The target is IPK71_26990, a UPF0102 family protein from a Myxococcales bacterium. The site of interest is a helical stretch rich in arginine, together with the strands and loops beside it, and the binder is an antibody Fv. None of the variants described here has been made or assayed, so both their structures and their effects on binding are computed.

Target sequence: MRRRPALGRVAEEAACDYLVARGFSILARNLRLGPLELDIVARDGTGTLAIVEVRSRKKGALVGALASVGPTKRARLLSAARRLLVEAPFSLEGITRVRIDVVVVHVDGASTAVEHFRGAITDDPEP

Starting Fv: VH: EVQLVESGGGLVQPGGSLRLSCAASEITISNSAMRWVRQAPGKGLEWVSDIYIPNFKFYADSVKGRFSISRDNSKNTMYLQMSDLRAEDTAVYYCARIGYRNGKLLDVWGQGTTVTVSS VL: DIQMTQSPASLSASVGDRVTISCQASQDIGLMLNWYQHKPGRAPKLLIFDADTLHTGVPSRFSGSGSGTHFTLTISSLQPEDIATYYCLQEYGNTITFGGGTKVEIK

Numbering runs sequentially along each chain and follows no antibody convention. The prefixes H: and L: mark the heavy and light chains, and residues without a prefix belong to the target.

In the starting model, CDR-H2 lies against Leu85, Val86 and the segment from Leu92 to Val98, while CDR-H3 reaches Arg83 and Glu87. CDR-L1 and CDR-L2 meet Pro35, Leu36 and Arg83, and CDR-L3 follows the helix past Ala75, Ser79 and Arg82. Each mutant carries one swap and is compared with the parent sequence, meaning the best design up to that point.

## Mutant 1: L:Met32Leu

The swap L:Met32Leu in CDR-L1 increases predicted affinity. Methionine lies against Leu36 and Arg83, whereas leucine keeps Leu36 and exchanges the arginine for Pro35. A branched, less flexible side chain probably suits this nonpolar pair better. The gain comes despite the loss of a hydrogen bond from the L:Asn94 backbone to Arg82, and L:Leu32 enters the parent sequence.

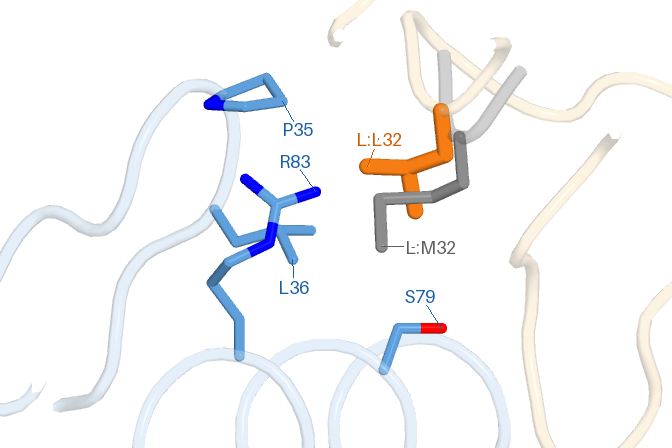
L:Met32Leu beside Pro35, Leu36, Ser79 and Arg83, with the old side chain in gray, the new one in orange and target residues in blue. In every panel, a dashed line is a polar contact in that particular model; the text counts only contacts that most of the models share.

## Mutant 2: H:Ser30Arg

With H:Ser30Arg in CDR-H1, predicted binding is essentially unchanged. Neither serine nor the much longer arginine makes a lasting contact with the target, so the added charge apparently has nothing to act on. Serine stays.

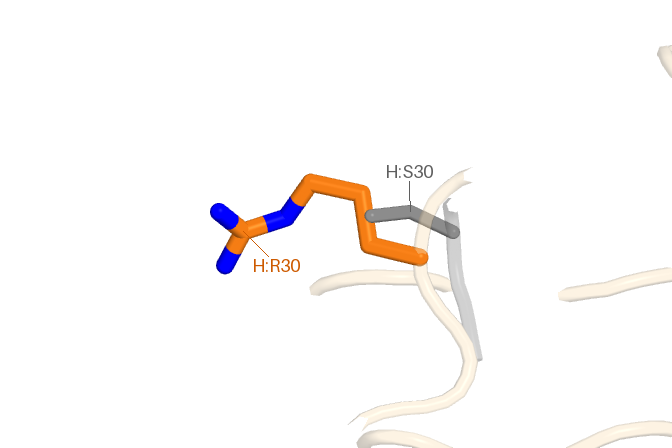
H:Ser30Arg, with no target residue near enough to be drawn.

## Mutant 3: L:Tyr92His

The predicted effect of L:Tyr92His in CDR-L3 is neutral. Tyrosine rests against Ala75 and Arg76, and the smaller histidine ring reaches only Ala75. Meanwhile the L:Asn94 backbone regains its hydrogen bond to Arg82. These changes may offset each other, or both may be minor. The parent sequence keeps tyrosine.

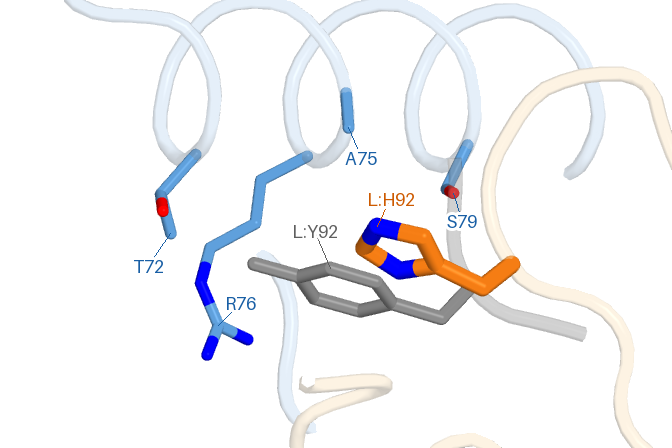
L:Tyr92His near Thr72, Ala75, Arg76 and Ser79.

## Mutant 4: H:Ala33Ile

H:Ala33Ile, in CDR-H1, is far inferior by the score. Alanine only grazes Val86 in the parent sequence, and with isoleucine the complex can no longer be modelled with confidence, so there are no new contacts to interpret. A plausible reading is that a bulky, β-branched side chain does not fit here, crowding either the target helix or the antibody's own loops. A faint contact need not mean that there is room to fill. Alanine is retained.

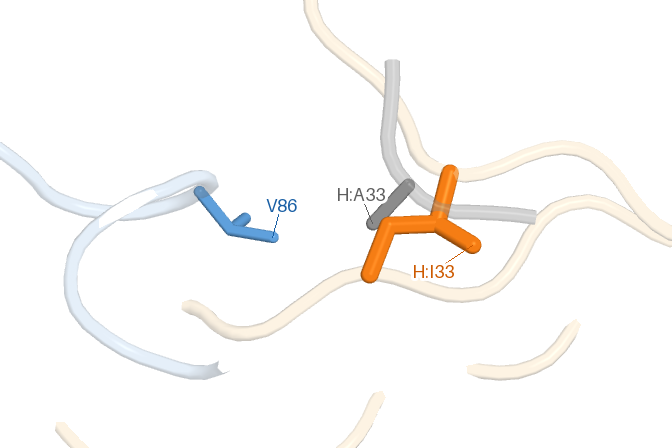
H:Ala33Ile opposite Val86.

## Mutant 5: H:Pro54Tyr

H:Pro54Tyr in CDR-H2 is expected to reduce affinity. Proline sits against Thr96 and Arg97. Tyrosine instead contacts Leu92 and forms a hydrogen bond to its backbone. The new bond seems a poor return for the lost contacts, and removing proline may also loosen the turn of the loop. The swap is discarded.

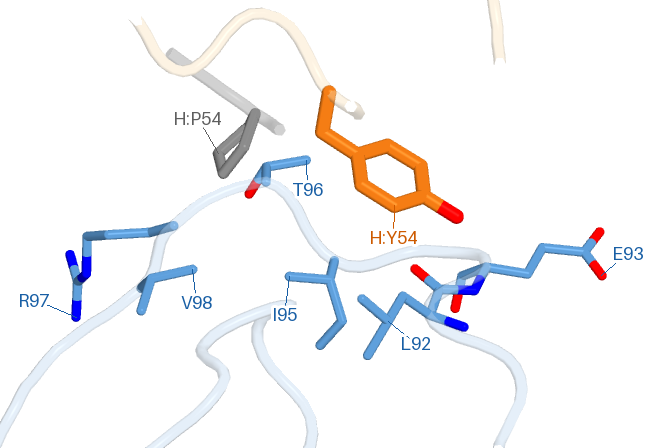
H:Pro54Tyr beside Leu92, Ile95, Thr96 and Arg97.

## Mutant 6: L:Tyr92Phe

L:Tyr92Phe scores about level with the parent sequence. Phenylalanine lacks the hydroxyl group but covers Ala75 and Arg76 just as tyrosine does. Together with the histidine mutant, this suggests that the position accepts different aromatic rings and gains little from the hydroxyl. Tyrosine remains.

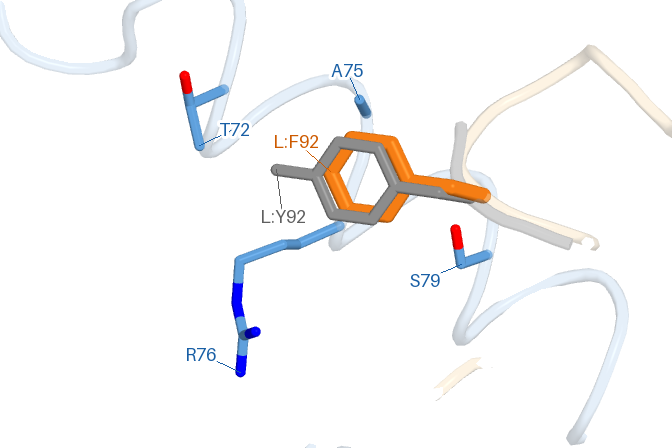
L:Tyr92Phe near Thr72, Ala75, Arg76 and Ser79.

## Mutant 7: H:Asn55Thr

Predicted binding is stronger with H:Asn55Thr in CDR-H2. Asparagine has no persistent partner on the target, while threonine forms a hydrogen bond to the backbone of Thr96. Its neighbors also gain contacts, H:Ile53 with Arg97 and H:Phe56 with Ala81. The short hydroxyl-bearing side chain appears to fasten the loop to the target's main chain and so help seat the hydrophobic residues on either side. H:Thr55 joins L:Leu32 in the parent sequence.

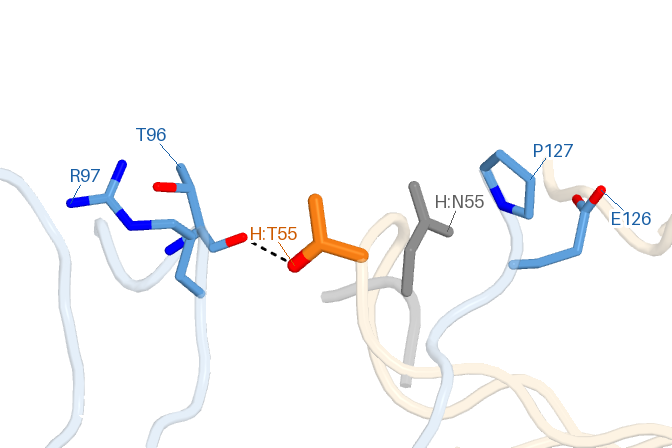
H:Asn55Thr with Thr96, Arg97, Glu126 and Pro127.

## Mutant 8: L:Glu91Gln

L:Glu91Gln in CDR-L3 leaves predicted affinity about where it was. Both residues hydrogen-bond to Arg82 through their backbone, an interaction that does not require a charged side chain. That probably explains why the acid can be neutralized so close to an arginine. Glutamate is kept.

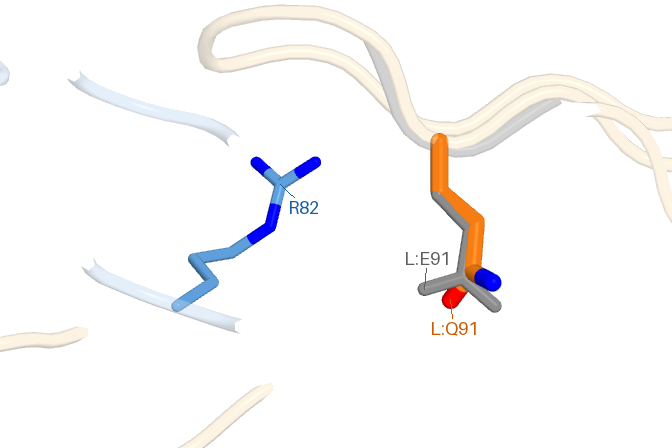
L:Glu91Gln next to Arg82.

## Mutant 9: H:Arg101Val

The CDR-H3 swap H:Arg101Val has no appreciable predicted effect. Arginine lies along Glu87 and forms a salt bridge with it, but also brings its positive charge close to Arg83. Valine gives up both the attraction and the repulsion, and merely brushes Glu87. The two losses may cancel, or the salt bridge may be worth little to begin with. Arginine stays in place.

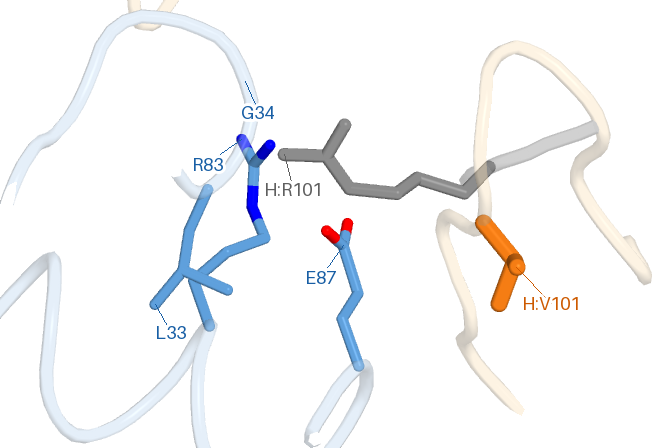
H:Arg101Val with Leu33, Gly34, Arg83 and Glu87.

## Mutant 10: L:Thr95Val

For L:Thr95Val in CDR-L3, predicted binding is neither stronger nor weaker. Threonine makes only a glancing contact with Arg82, and valine has no regular contact at all. The two are alike in shape, and exchanging a hydroxyl for a methyl group seems to matter little at the margin of the interface. The swap is not adopted.

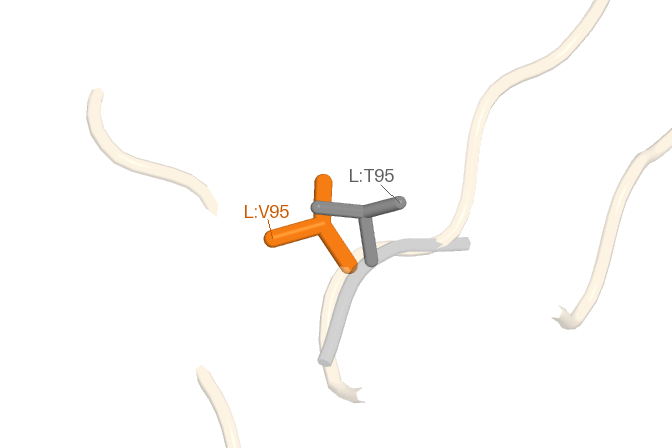
L:Thr95Val, with no target residue within drawing range.

## Mutant 11: H:Phe58Leu

H:Phe58Leu in CDR-H2 is comparable to the parent sequence by the score. Phenylalanine contacts Leu78 and Arg82, while leucine only skims the arginine. Elsewhere, L:Glu91 gains a salt bridge with Arg82 and L:Tyr92 loses a hydrogen bond to the backbone of Thr72. The ring looks dispensable, perhaps because Arg82 has other partners within reach. Phenylalanine is retained.

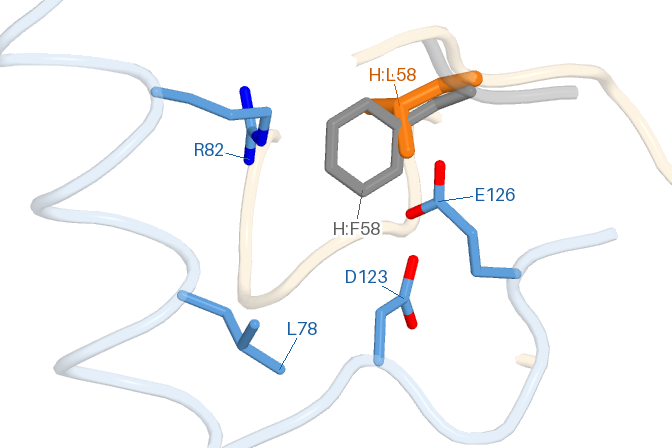
H:Phe58Leu among Leu78, Arg82, Asp123 and Glu126.

## Mutant 12: H:Ile53Glu

Predicted affinity decreases with H:Ile53Glu in CDR-H2. Isoleucine fits against Arg97 and Val98, but glutamate leaves both and makes only slight contact with Leu85. In addition, H:Thr55 loses its hydrogen bond to Thr96, and H:Phe56 its contact with Arg82. Although an arginine is close by, no salt bridge forms. The position seems to need nonpolar bulk, without which the rest of the loop sits less well. Isoleucine stays.

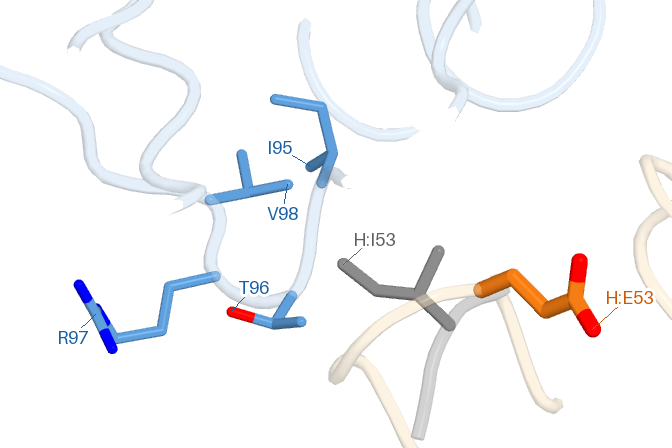
H:Ile53Glu beside Ile95, Thr96, Arg97 and Val98.

## Mutant 13: H:Phe58Asp

H:Phe58Asp is expected neither to enhance nor to reduce affinity. Aspartate replaces the ring's contacts at Leu78 and Arg82 with a salt bridge to Arg82, and H:Ile98 comes into contact with Val86. Aromatic, aliphatic and acidic residues thus all fare about equally here, which suggests a permissive position where ion pairing offers no net advantage. The parent sequence is unchanged.

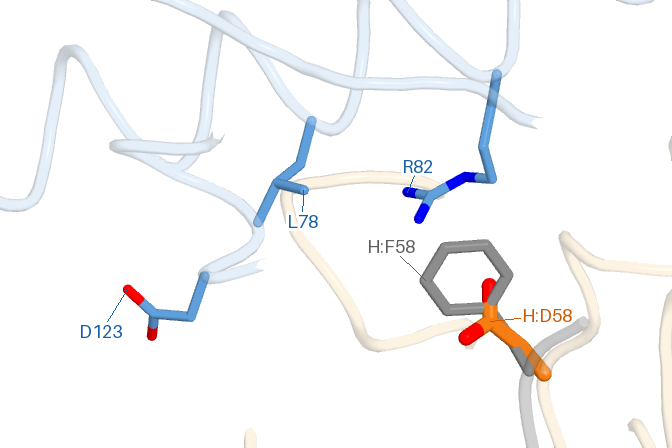
H:Phe58Asp with Leu78, Arg82 and Asp123.

## Mutant 14: L:Leu31Glu

L:Leu31Glu in CDR-L1 makes no clear difference to predicted affinity. Glutamate touches Pro35 as leucine does, presumably through the nonpolar part of its side chain. The L:Glu91 backbone gains a hydrogen bond to Ser79, while L:Leu32 loses contact with Pro35. The new charge finds no salt bridge and seems simply to be tolerated. Leucine is kept.

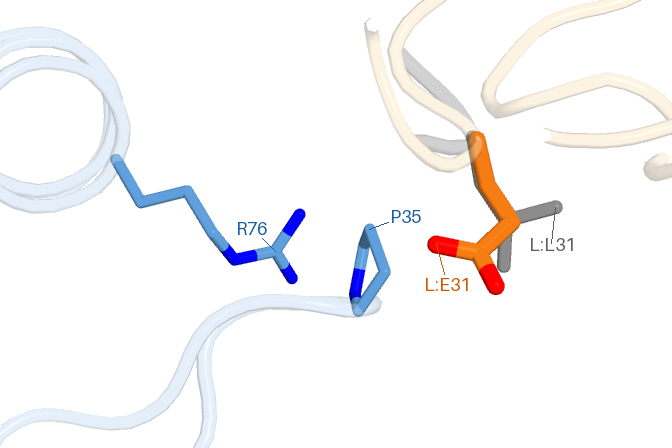
L:Leu31Glu near Pro35 and Arg76.

## Mutant 15: L:Ile96Trp

The predicted effect of L:Ile96Trp in CDR-L3 is positive. Isoleucine scarcely reaches Arg82, whereas tryptophan lies firmly against it. A broad indole ring is a good partner for arginine, offering both nonpolar surface and the possibility of a cation–π interaction.

The surroundings change too. H:Asp50 forms a salt bridge with Arg82, H:Ile53 gains contact with Thr96, and the backbone hydrogen bond of L:Glu91 moves from Arg82 to Ser79, while L:Leu32 loses Pro35. Tryptophan may therefore help both by covering the arginine and by positioning it next to an acid of the other chain. L:Trp96 is carried into the parent sequence.

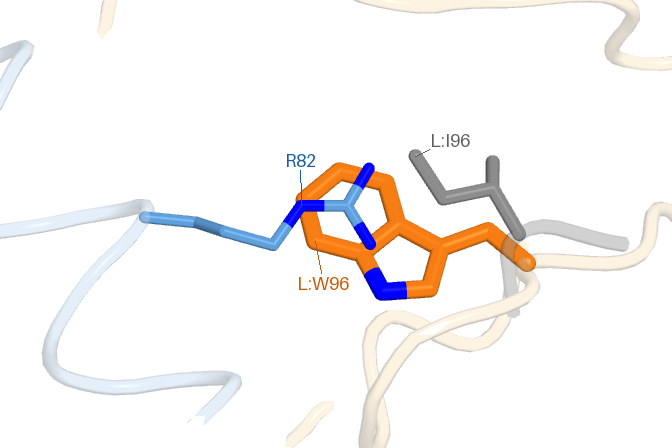
L:Ile96Trp alongside Arg82.

## Mutant 16: H:Arg101Val with L:Trp96 present

Repeated in the updated parent sequence, H:Arg101Val again leaves predicted binding much the same. This time arginine touches Glu87 without a salt bridge, and valine makes no sustained contact. Elsewhere, L:Asn94 gains a hydrogen bond to the backbone of Asp123. A neutral result in both backgrounds suggests that this side chain contributes little overall. Arginine is retained.

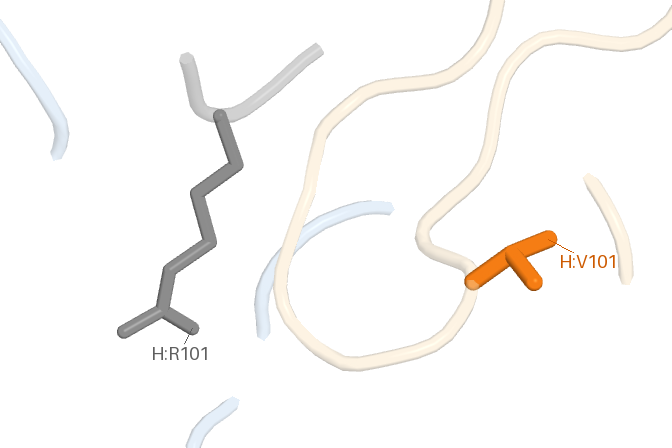
H:Arg101Val, with the old binder superimposed on the new pose and no target residue close enough to be drawn.

## Mutant 17: L:Gly93Val

Predicted binding is weaker with L:Gly93Val in CDR-L3. The glycine backbone hydrogen-bonds to Ser79 and Arg82. Valine loses these bonds and makes only light contact with Ala75, Ser79 and Arg82. H:Ile53 also loses Thr96, and new contacts of H:Tyr100 with Arg83, L:Leu32 with Pro35 and L:Tyr92 with Arg76 do not make up the difference. Glycine probably allows a close approach to the helix, or a backbone conformation, that valine cannot match. Glycine stays.

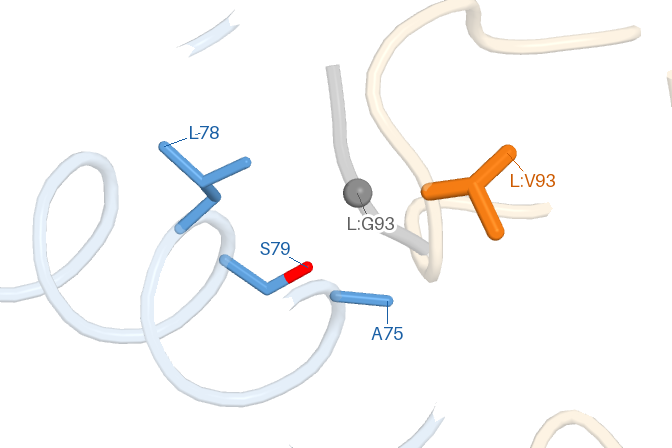
L:Gly93Val facing Ala75, Leu78 and Ser79.

## What the target asks of a binder

The best design overall combines L:Met32Leu, H:Asn55Thr and L:Ile96Trp. It is far superior to the starting Fv by the score, and its interface is modelled with confidence.

Final Fv: VH: EVQLVESGGGLVQPGGSLRLSCAASEITISNSAMRWVRQAPGKGLEWVSDIYIPTFKFYADSVKGRFSISRDNSKNTMYLQMSDLRAEDTAVYYCARIGYRNGKLLDVWGQGTTVTVSS VL: DIQMTQSPASLSASVGDRVTISCQASQDIGLLLNWYQHKPGRAPKLLIFDADTLHTGVPSRFSGSGSGTHFTLTISSLQPEDIATYYCLQEYGNTWTFGGGTKVEIK

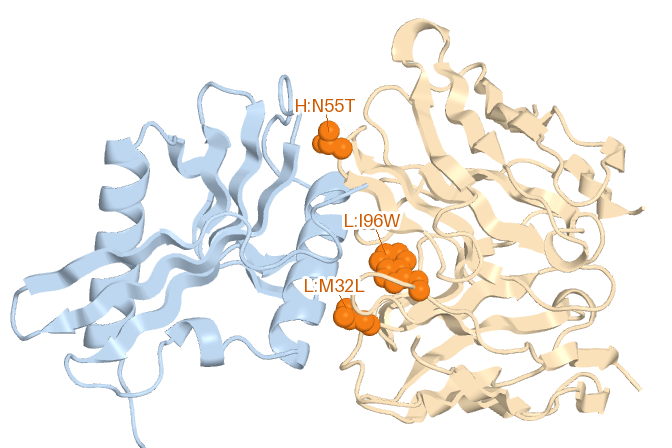
The final complex, with the target in pale blue, the binder in pale orange and the side chains that differ from the start as orange spheres.

The modelled interface centers on Arg82. H:Tyr52, H:Phe56, H:Phe58 and L:Trp96 surround it with aromatic rings, H:Asp50 pairs with its charge, and H:Tyr52 and the backbones of L:Gly93 and L:Asn94 supply hydrogen bonds. Here the predictions favor a large aromatic residue at L:96 and glycine at L:93. The salt bridges of L:Asp50 and L:Glu91 with Arg83, and of H:Lys64 with Asp124, are also present in the final model, though no mutant establishes their worth.

Along the segment from Thr96 to Val98, the predictions favor a hydrophobic side chain at H:53, proline at H:54 and a short hydrogen-bonding residue, threonine, at H:55. Against Leu36 they prefer leucine to methionine at L:32, and opposite Val86 they prefer the small alanine at H:33.

Positions H:30, H:58, H:101, L:31, L:91, L:92 and L:95 tolerate the swaps tried without predicted gain, and adding an acid does not help merely because the site is rich in arginine. The changes the predictions count against are branched bulk at H:33 or L:93, an acid at H:53, and a large ring in place of H:Pro54.